Side-chain replacements in a nanobody against a dinitrogenase iron-molybdenum cofactor biosynthesis domain-containing protein

Target sequence: MRIAVASSDGKNVDLHFGKARSICIFDFDEEGNNKSFIEKRKVEFEPGQKHQWMKTLDVIQDCDIMICVQTGFKSKFGIEEAGIKLVEDEGPIDDVLNRYIEHYKFMKSPL

Starting nanobody sequence: QWQLVESGGGLVQAGGSLRLSCTASGFLVRSVDMGWYRQTAGNEREWVAFIERDGSIDYADSVEGRFTISRDNAKNTVYLQMNSLKPEDTAVYYCAAFVTIGPFGEVELYWGQGTPVTVSS

Backbone model:
């Protein structure tokens, strides 16, 4: 499972989806029950271009989950159409990831 | 249970007006981003207007100046006032909401059942 987070500092989820110039990528290995940092991705916005949230969406096409503090209405619809789960949360990345991973494991629990 | 119920559609002459309503159950309209989409037969749903929880509003170019989205928090209802209607506005109109589900910040998309609007020439 690949998780994208919108972070300015690599420590906190603190960015709006449409304004995020930096995305941190994590993998969660469900079988090994481990999470790992993969890389930091830059989002390059161009002056005068509309649909800047689409640049962010392009960067995360390989991700299953997107975590950011806020998203606009059109961005939410675009993320939904791409098959990416949107999570709005904020704070220290480790806390945010642990909250979501524990929720995910609870939903996937065997009978 | 979370529900969206549209009403106010019907048959109207070109140049006429209709007001669509979308009433929510299970969540507060002031706390979510909401919008209107429309769909003609054989086509994908197209965006018409939205109102975000902070009050930000926008319209599709094809309806700007003719349609007005508004929110009544006391009635838990979002409206679409449609003026100067044209035959090309004929569609099924859908209300949509992005609602946060549970304590983990997951965002879910909900649609209403749709309300048909026919604008005759």
């Amino acid at each position: 499972m690949r998780i994208a987070v919108a972070s300015s500092d690599g420590k906190n989820v603190d960015l709006h989806f449409g304004k995020a110039r930096s995305i941190c990528i994590f993998d969660f290995d469900e079988e090994g029950n481990n999470k790992s940092f993969i890389e930091k991705r830059k989002v390059e916005f161009e002056p005068g271009q509309k649909h800047q949230w689409m640049k962010t969406l392009d960067v995360i096409q390989d991700c299953d989950i997107m975590i950011c503090v806020q998203t606009g209405f059109k961005s939410k619809f675009g993320i939904e159409e791409a098959g990416i789960k949107l999570v709005e949360d904020e704070g220290p990345i480790d806390d945010v990831l642990n909250r979501y991973i524990e929720h995910y494991k609870f939903m996937k629990s065997p009978l | 249970q979370w529900q969206l119920v549209e009403s106010g559609g019907g048959l109207v002459q070109a140049g006429g007006s209709l007001r669509l309503s979308c009433t929510a159950s299970g969540f507060l309209v002031r706390s979510v981003d909401m919008g209107w989409y429309r769909q003609t037969a054989g086509n994908e749903r197209e965006w018409v207007a939205f109102i975000e929880r902070d009050g930000s509003i926008d319209y599709a170019d094809s309806v700007e100046g003719r349609f007005t989205i508004s929110r009544d928090n006391a009635k838990n209802t979002v409206y679409l006032q449609m003026n100067s209607l044209k035959p090309e506005d004929t569609a099924v109109y859908y209300c949509a909401a992005f609602v946060t589900i549970g304590p983990f910040g997951e965002v879910e998309l909900y649609w209403g059942q749709g309300t048909p609007v026919t604008v005759s020439s």

The site on the target combined a helical face, where F73 and F77 lay among K74, K76 and E80, with a strand running from K85 to E88 and the helical residues Y100 and H103. Numbering is sequential along each chain and follows no antibody scheme. All structures and outcomes were computed rather than measured, with each effect judged by comparing how a structure prediction model rated the interfaces. Each variant was built on the reference, the best design up to that point, which was initially the starting nanobody.

The first variant was A96V+F98Q+E106H+L109K, all in CDR3. A96 had grazed target F73, F98 and L109 had covered the helical face, and E106 had hydrogen-bonded to target Y100 and H103. The variant was a far poorer predicted binder. It could not be placed reliably on the target, possibly because polar side chains made poor partners for the exposed aromatic rings.

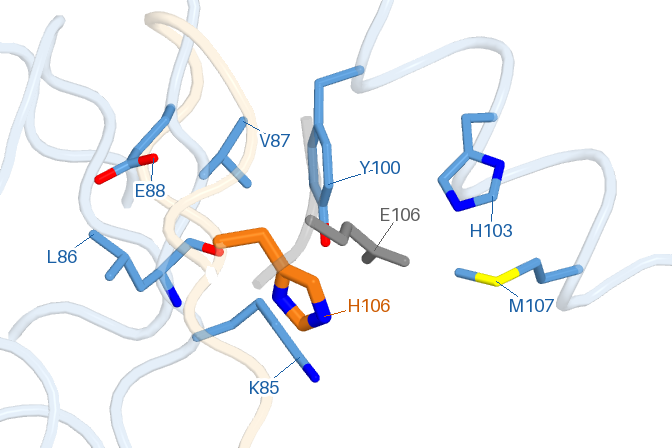
E106H is laid onto the earlier design's pose, with the old side chain gray, the new one orange and target residues, including K85, Y100 and H103, blue. Here and below, any dashes link polar atoms that lie close in one sampled model; only those that persist from model to model count as bonds in the text.

In M34I+F98P+G105Q, the replaced M34 had brushed target F73, F98 had rested against target F73, K76 and F77, and G105 had shared a backbone hydrogen bond with target E88. The set was predicted to be tolerated, with little change, and the reference stayed. P98 kept the same partners, suggesting that a compact nonpolar ring could stand in for an aromatic one. Q105 and A96 gained packing against target E88 and F77, respectively, while binder E52 lost a hydrogen bond and R53 a salt bridge.

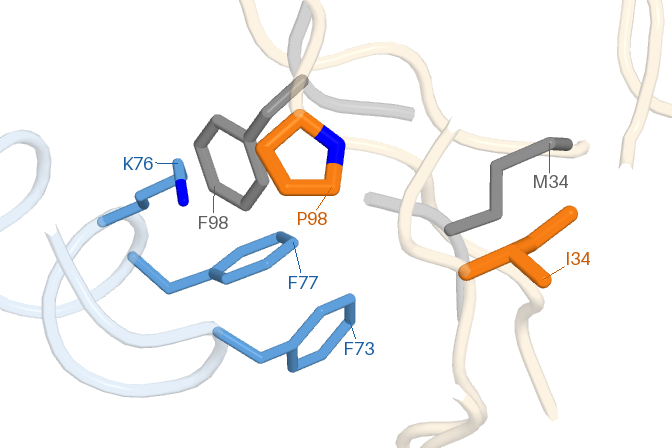
F98P and M34I are shown with target F73, K76 and F77.

M34F+F98M+V107Y revisited two of those positions and added V107, which had nestled among target K76, L86 and E88, its backbone bonded to that of L86. This combination was expected to reduce affinity sharply. No dependable binding geometry emerged; tyrosine may have been too large for the space between helix and strand.

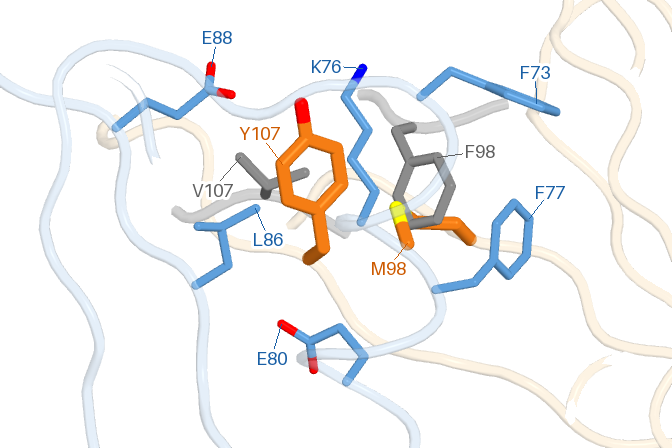
V107Y and F98M are shown with target F73, K76, F77 and L86.

D33G+F98N+F104Y altered the binder's salt bridge to target K76, its ring on the helical face and its contact with target H103, respectively. It came out far behind in the prediction. Its placement was uncertain, and the loss of both a paired charge and nonpolar cover was a plausible cause.

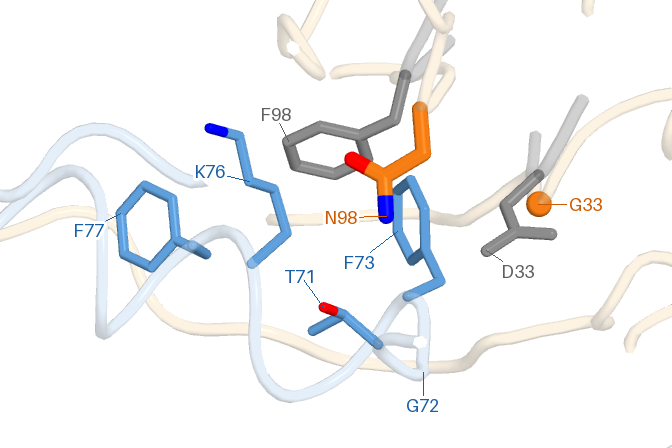
F98N and D33G appear beside target F73, K76 and F77.

M34I+F98P+F104I+G105Q joined the second variant's replacements to one at F104, which had leaned on target H103. It was expected to enhance affinity and became the reference. I104 reached target Y100 as well as H103, and salt bridges formed from binder D61 to target K50 and from binder E106 to target K85, although the bridge from binder R53 to target E88 was lost. Only F104I distinguished it from the second variant, so that replacement accounted for the gain in this background, perhaps because a branched side chain fitted the two target rings better.

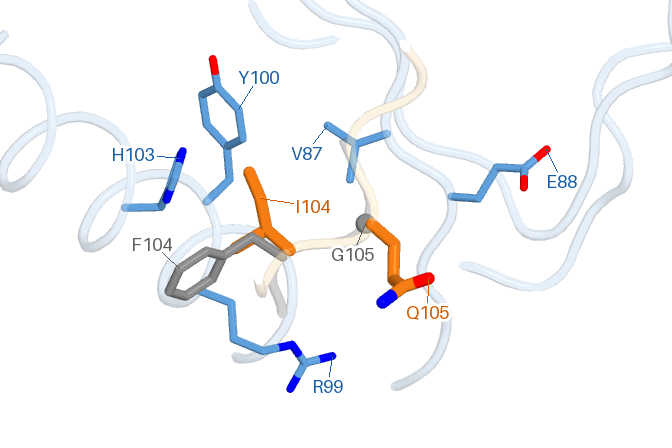
F104I and G105Q are shown with target E88, Y100 and H103.

Next came A96I+T100R+V107M. A96 had lain against target F77, T100 had skimmed target E88, and V107 had held the target strand. The replacements were predicted to be very damaging. The complex was too uncertain to read, but all three added bulk, which suggested crowding.

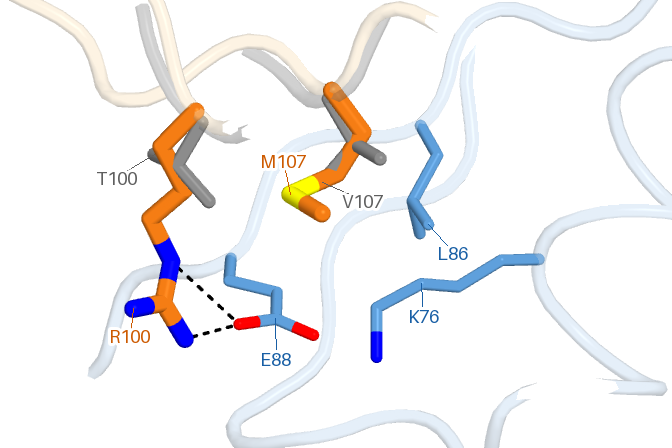
V107M and T100R appear with target K76, L86 and E88.

G35I+F50L+V107L changed a glycine at the edge of target F73, a CDR2 ring against target F73 and K74, and the valine beside target L86. The result was a much poorer predicted binder. No reliable contacts could be assigned. Since all the new side chains were hydrophobic, shape probably mattered as well as nonpolar character.

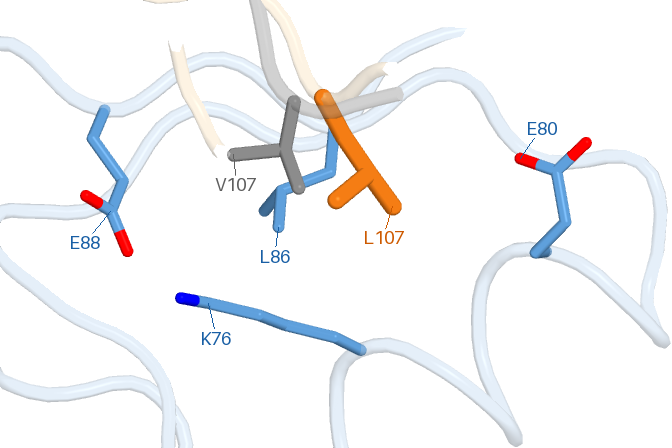
V107L is shown among target K76, E80, L86 and E88.

In P98S+P103Q+E106Q, the outgoing P98 had touched target F73, K76 and F77, P103 had met target H103, and E106 had paired with target K85. These changes were expected to hurt considerably. S98 no longer reached target F77, Q103 made no lasting contact, and Q106 lay against target V87 without the salt bridge. A new hydrogen bond from binder W111 to target E80 apparently could not offset the lost packing and any added loop flexibility.

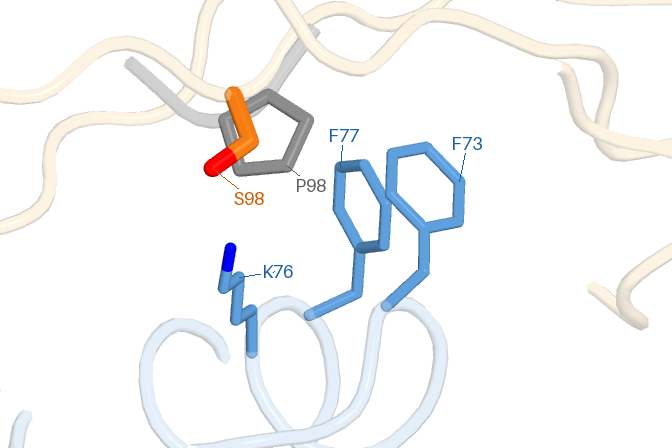
P98S appears with target F73, K76 and F77.

F50V+A96Q+V107K+L109I spanned the site: F50 had contacted target F73 and K74, A96 and L109 target F77, and V107 the strand. The prediction put it far behind, with no trustworthy pose. One likely liability was the lysine, which would bring a positive charge close to target K76.

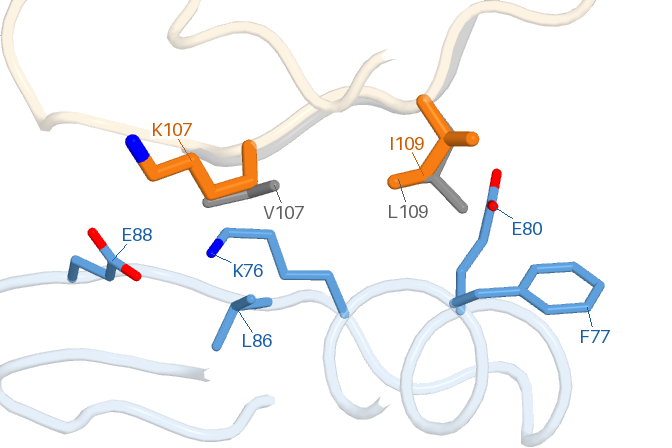
V107K and L109I are shown with target K76, F77, E80 and L86.

P103G+I104Y+Q105L rebuilt the stretch of CDR3 where P103 had touched target H103, I104 target Y100 and H103, and Q105 the backbone of target E88. It was expected to reduce affinity. L105 kept the backbone bond and reached target D89, but G103 had no stable partner and Y104 lost target Y100. That loss was consistent with isoleucine fitting here better than an aromatic ring.

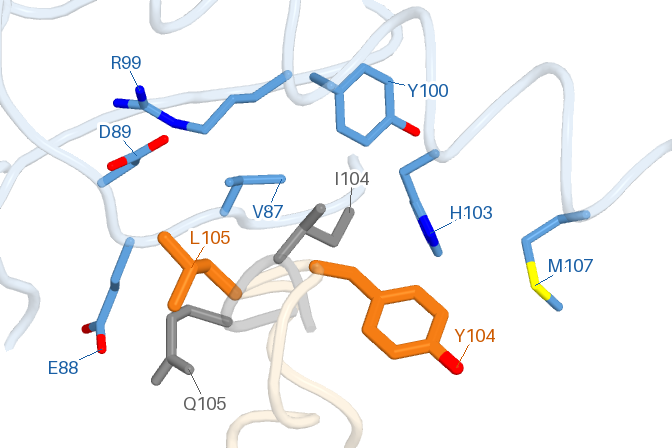
I104Y and Q105L appear with target E88, D89, Y100 and H103.

A97Y+I104S+L109K replaced an alanine in marginal contact with target F77, the isoleucine on target Y100 and H103, and a leucine on target F77 and E80. It was predicted to be severely damaging. The binding mode was unresolved, plausibly because two nonpolar contacts had been given polar side chains.

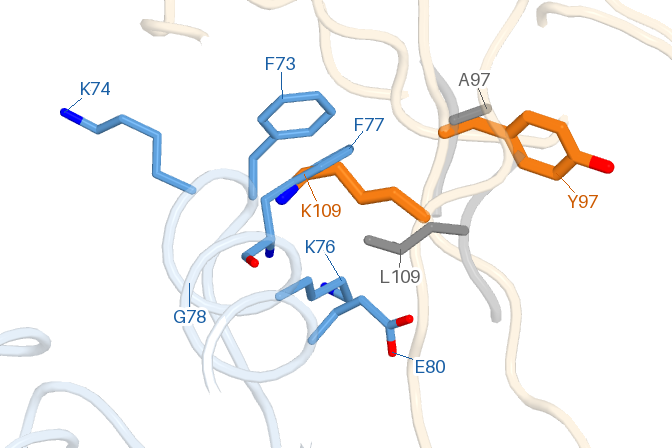
L109K and A97Y are laid onto the earlier design's pose near target F73, F77 and E80.

I34M+P98W+Q105G+V107I restored the starting residues near target F73 and E88, while enlarging P98 on the helical face and V107 on the strand. This variant fell far behind in the prediction and could not be placed with confidence. M34 and G105 had been accommodated at the start, so the added bulk at 98 or 107 was the likelier cause.

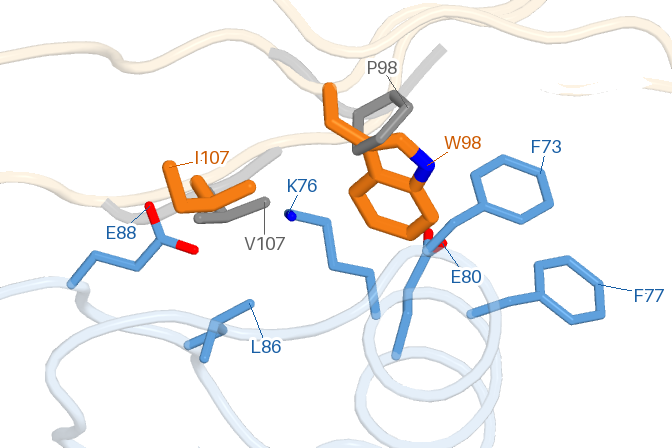
V107I and P98W are shown with target F73, K76, F77 and L86.

V32I+E106V paired a CDR1 position lacking steady contact with the glutamate that had formed a salt bridge to target K85. It was a better predicted binder, and both replacements were carried forward. I32 remained away from the target, while V106 packed against target K85 and H103. Valine favors an extended backbone and can rest on the hydrocarbon part of lysine, which may have suited this strand, although neither replacement was tested alone.

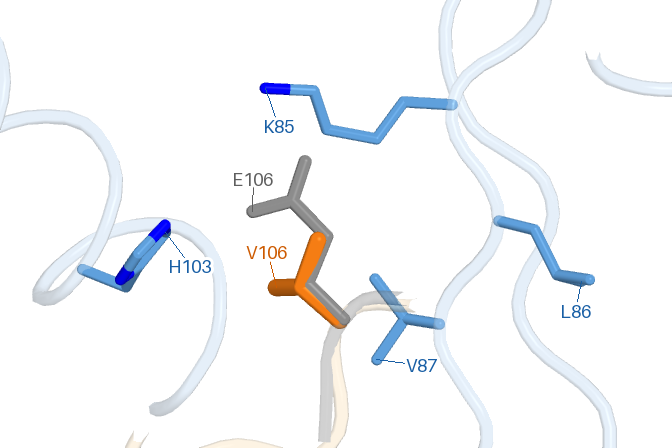
E106V appears with target K85, L86, V87 and H103.

R53K+P103G involved two binder residues with no persistent target contact in the new reference. The pair was expected to hurt greatly. No credible complex was obtained, and the contacts did not explain why.

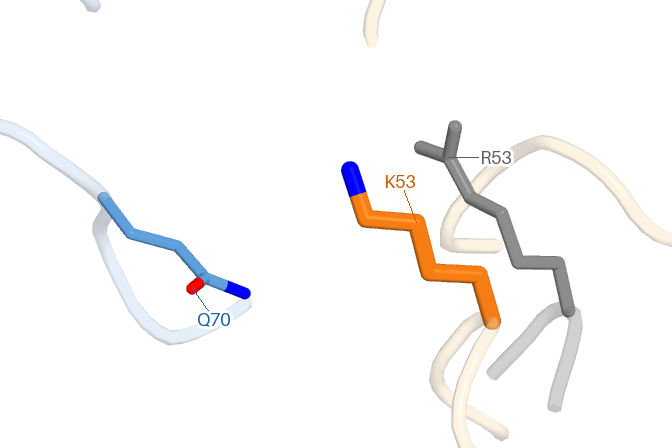
R53K is shown near target Q70.

In D33Q+G35F+F50W+V106M, the first three positions had bordered target F73, G35 only lightly, and V106 had touched target K85 and H103. A large drop in affinity was predicted. The pose was uncertain; every side chain had grown, so the space around target F73 may have been overfilled.

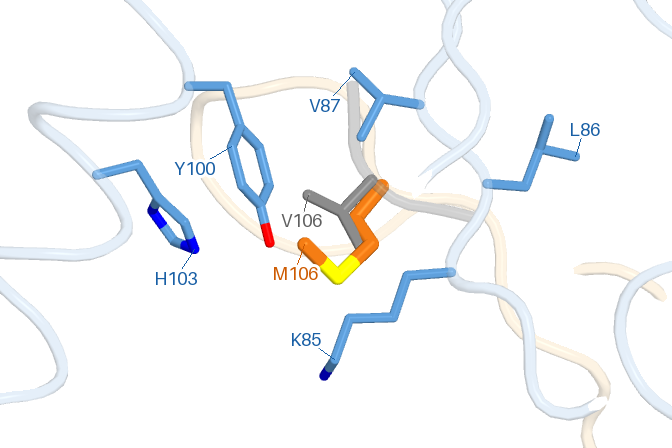
V106M appears with target K85, V87, Y100 and H103.

A96R+A97V+P98S+I104L changed three consecutive residues on or near target F77, together with the isoleucine against target Y100 and H103. It was a far poorer predicted binder, with no settled placement. A bulky charge and a small polar group probably suited the target's aromatic patch badly, and the effect of leucine could not be separated.

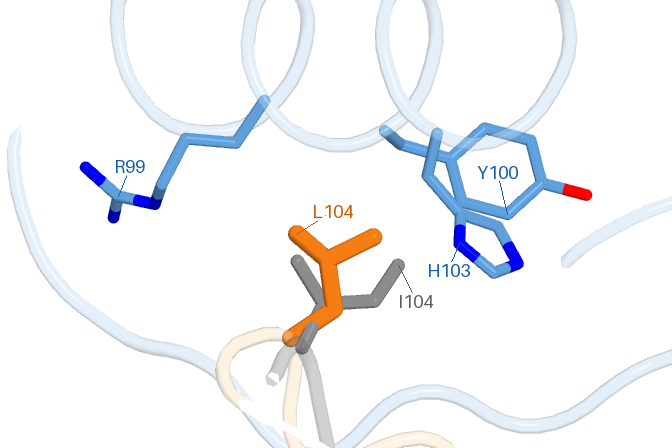
I104L is shown with target R99, Y100 and H103.

S31R+G102P+P103G altered a CDR1 serine and swapped a glycine and a proline in CDR3, none of which had steadily touched the target. It came out ahead in the prediction and became the reference. The new residues made no lasting contacts either, but binder T100 and Q105 gained hydrogen bonds to target E88, and Q105 met target D89. Meanwhile I104 lost target Y100 and V106 lost target H103. Moving the proline may have settled the loop toward the strand. P103G had also appeared in two variants that fell behind, so its value remained unclear.

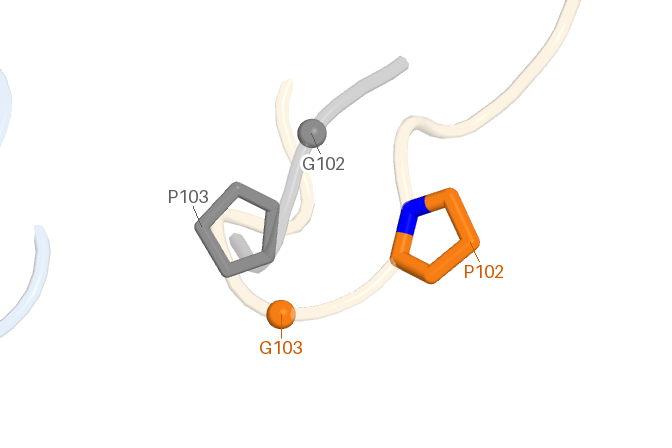
P103G and G102P are shown with no target residue close enough to be drawn.

This last reference was the best design overall and a far better predicted binder than the starting nanobody. It carried S31R+V32I+M34I+F98P+G102P+P103G+F104I+G105Q+E106V, and its interface was modelled with confidence.

Final sequence: QWQLVESGGGLVQAGGSLRLSCTASGFLVRRIDIGWYRQTAGNEREWVAFIERDGSIDYADSVEGRFTISRDNAKNTVYLQMNSLKPEDTAVYYCAAPVTIPGIQVVELYWGQGTPVTVSS

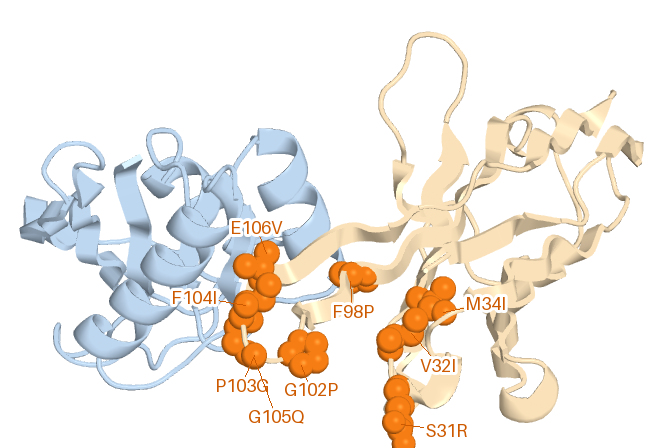
The final complex is shown with the target pale blue, the binder pale orange and the side chains that differ from the start as orange spheres.

Overall, the predictions favored a close-fitting, largely nonpolar cover for target F73 and F77, supplied by binder Y37, F50, A96, P98, L109 and W111, with D33 alongside and W47 on target K74. Position 98 accepted phenylalanine or proline. Along the target strand, they favored backbone hydrogen bonds from binder 105 and 107, valines at 106 and 107, and hydrogen bonds from T100 and Q105 to target E88. Isoleucine at binder 104, beside target H103, was the only gain traceable to one replacement. Acidic binder D61 and E108 paired with target K50 and K85, whereas a charge at 106 was dispensable.

The predictions disfavored variants that enlarged binder G35, A96 or V107, put polar side chains at 98 or 109, or replaced D33 or F50. Those replacements always came with others, so they mark likely risks more than individually established penalties. The improved designs preserved the snug core and differed mainly in the CDR3 stretch from 102 to 106.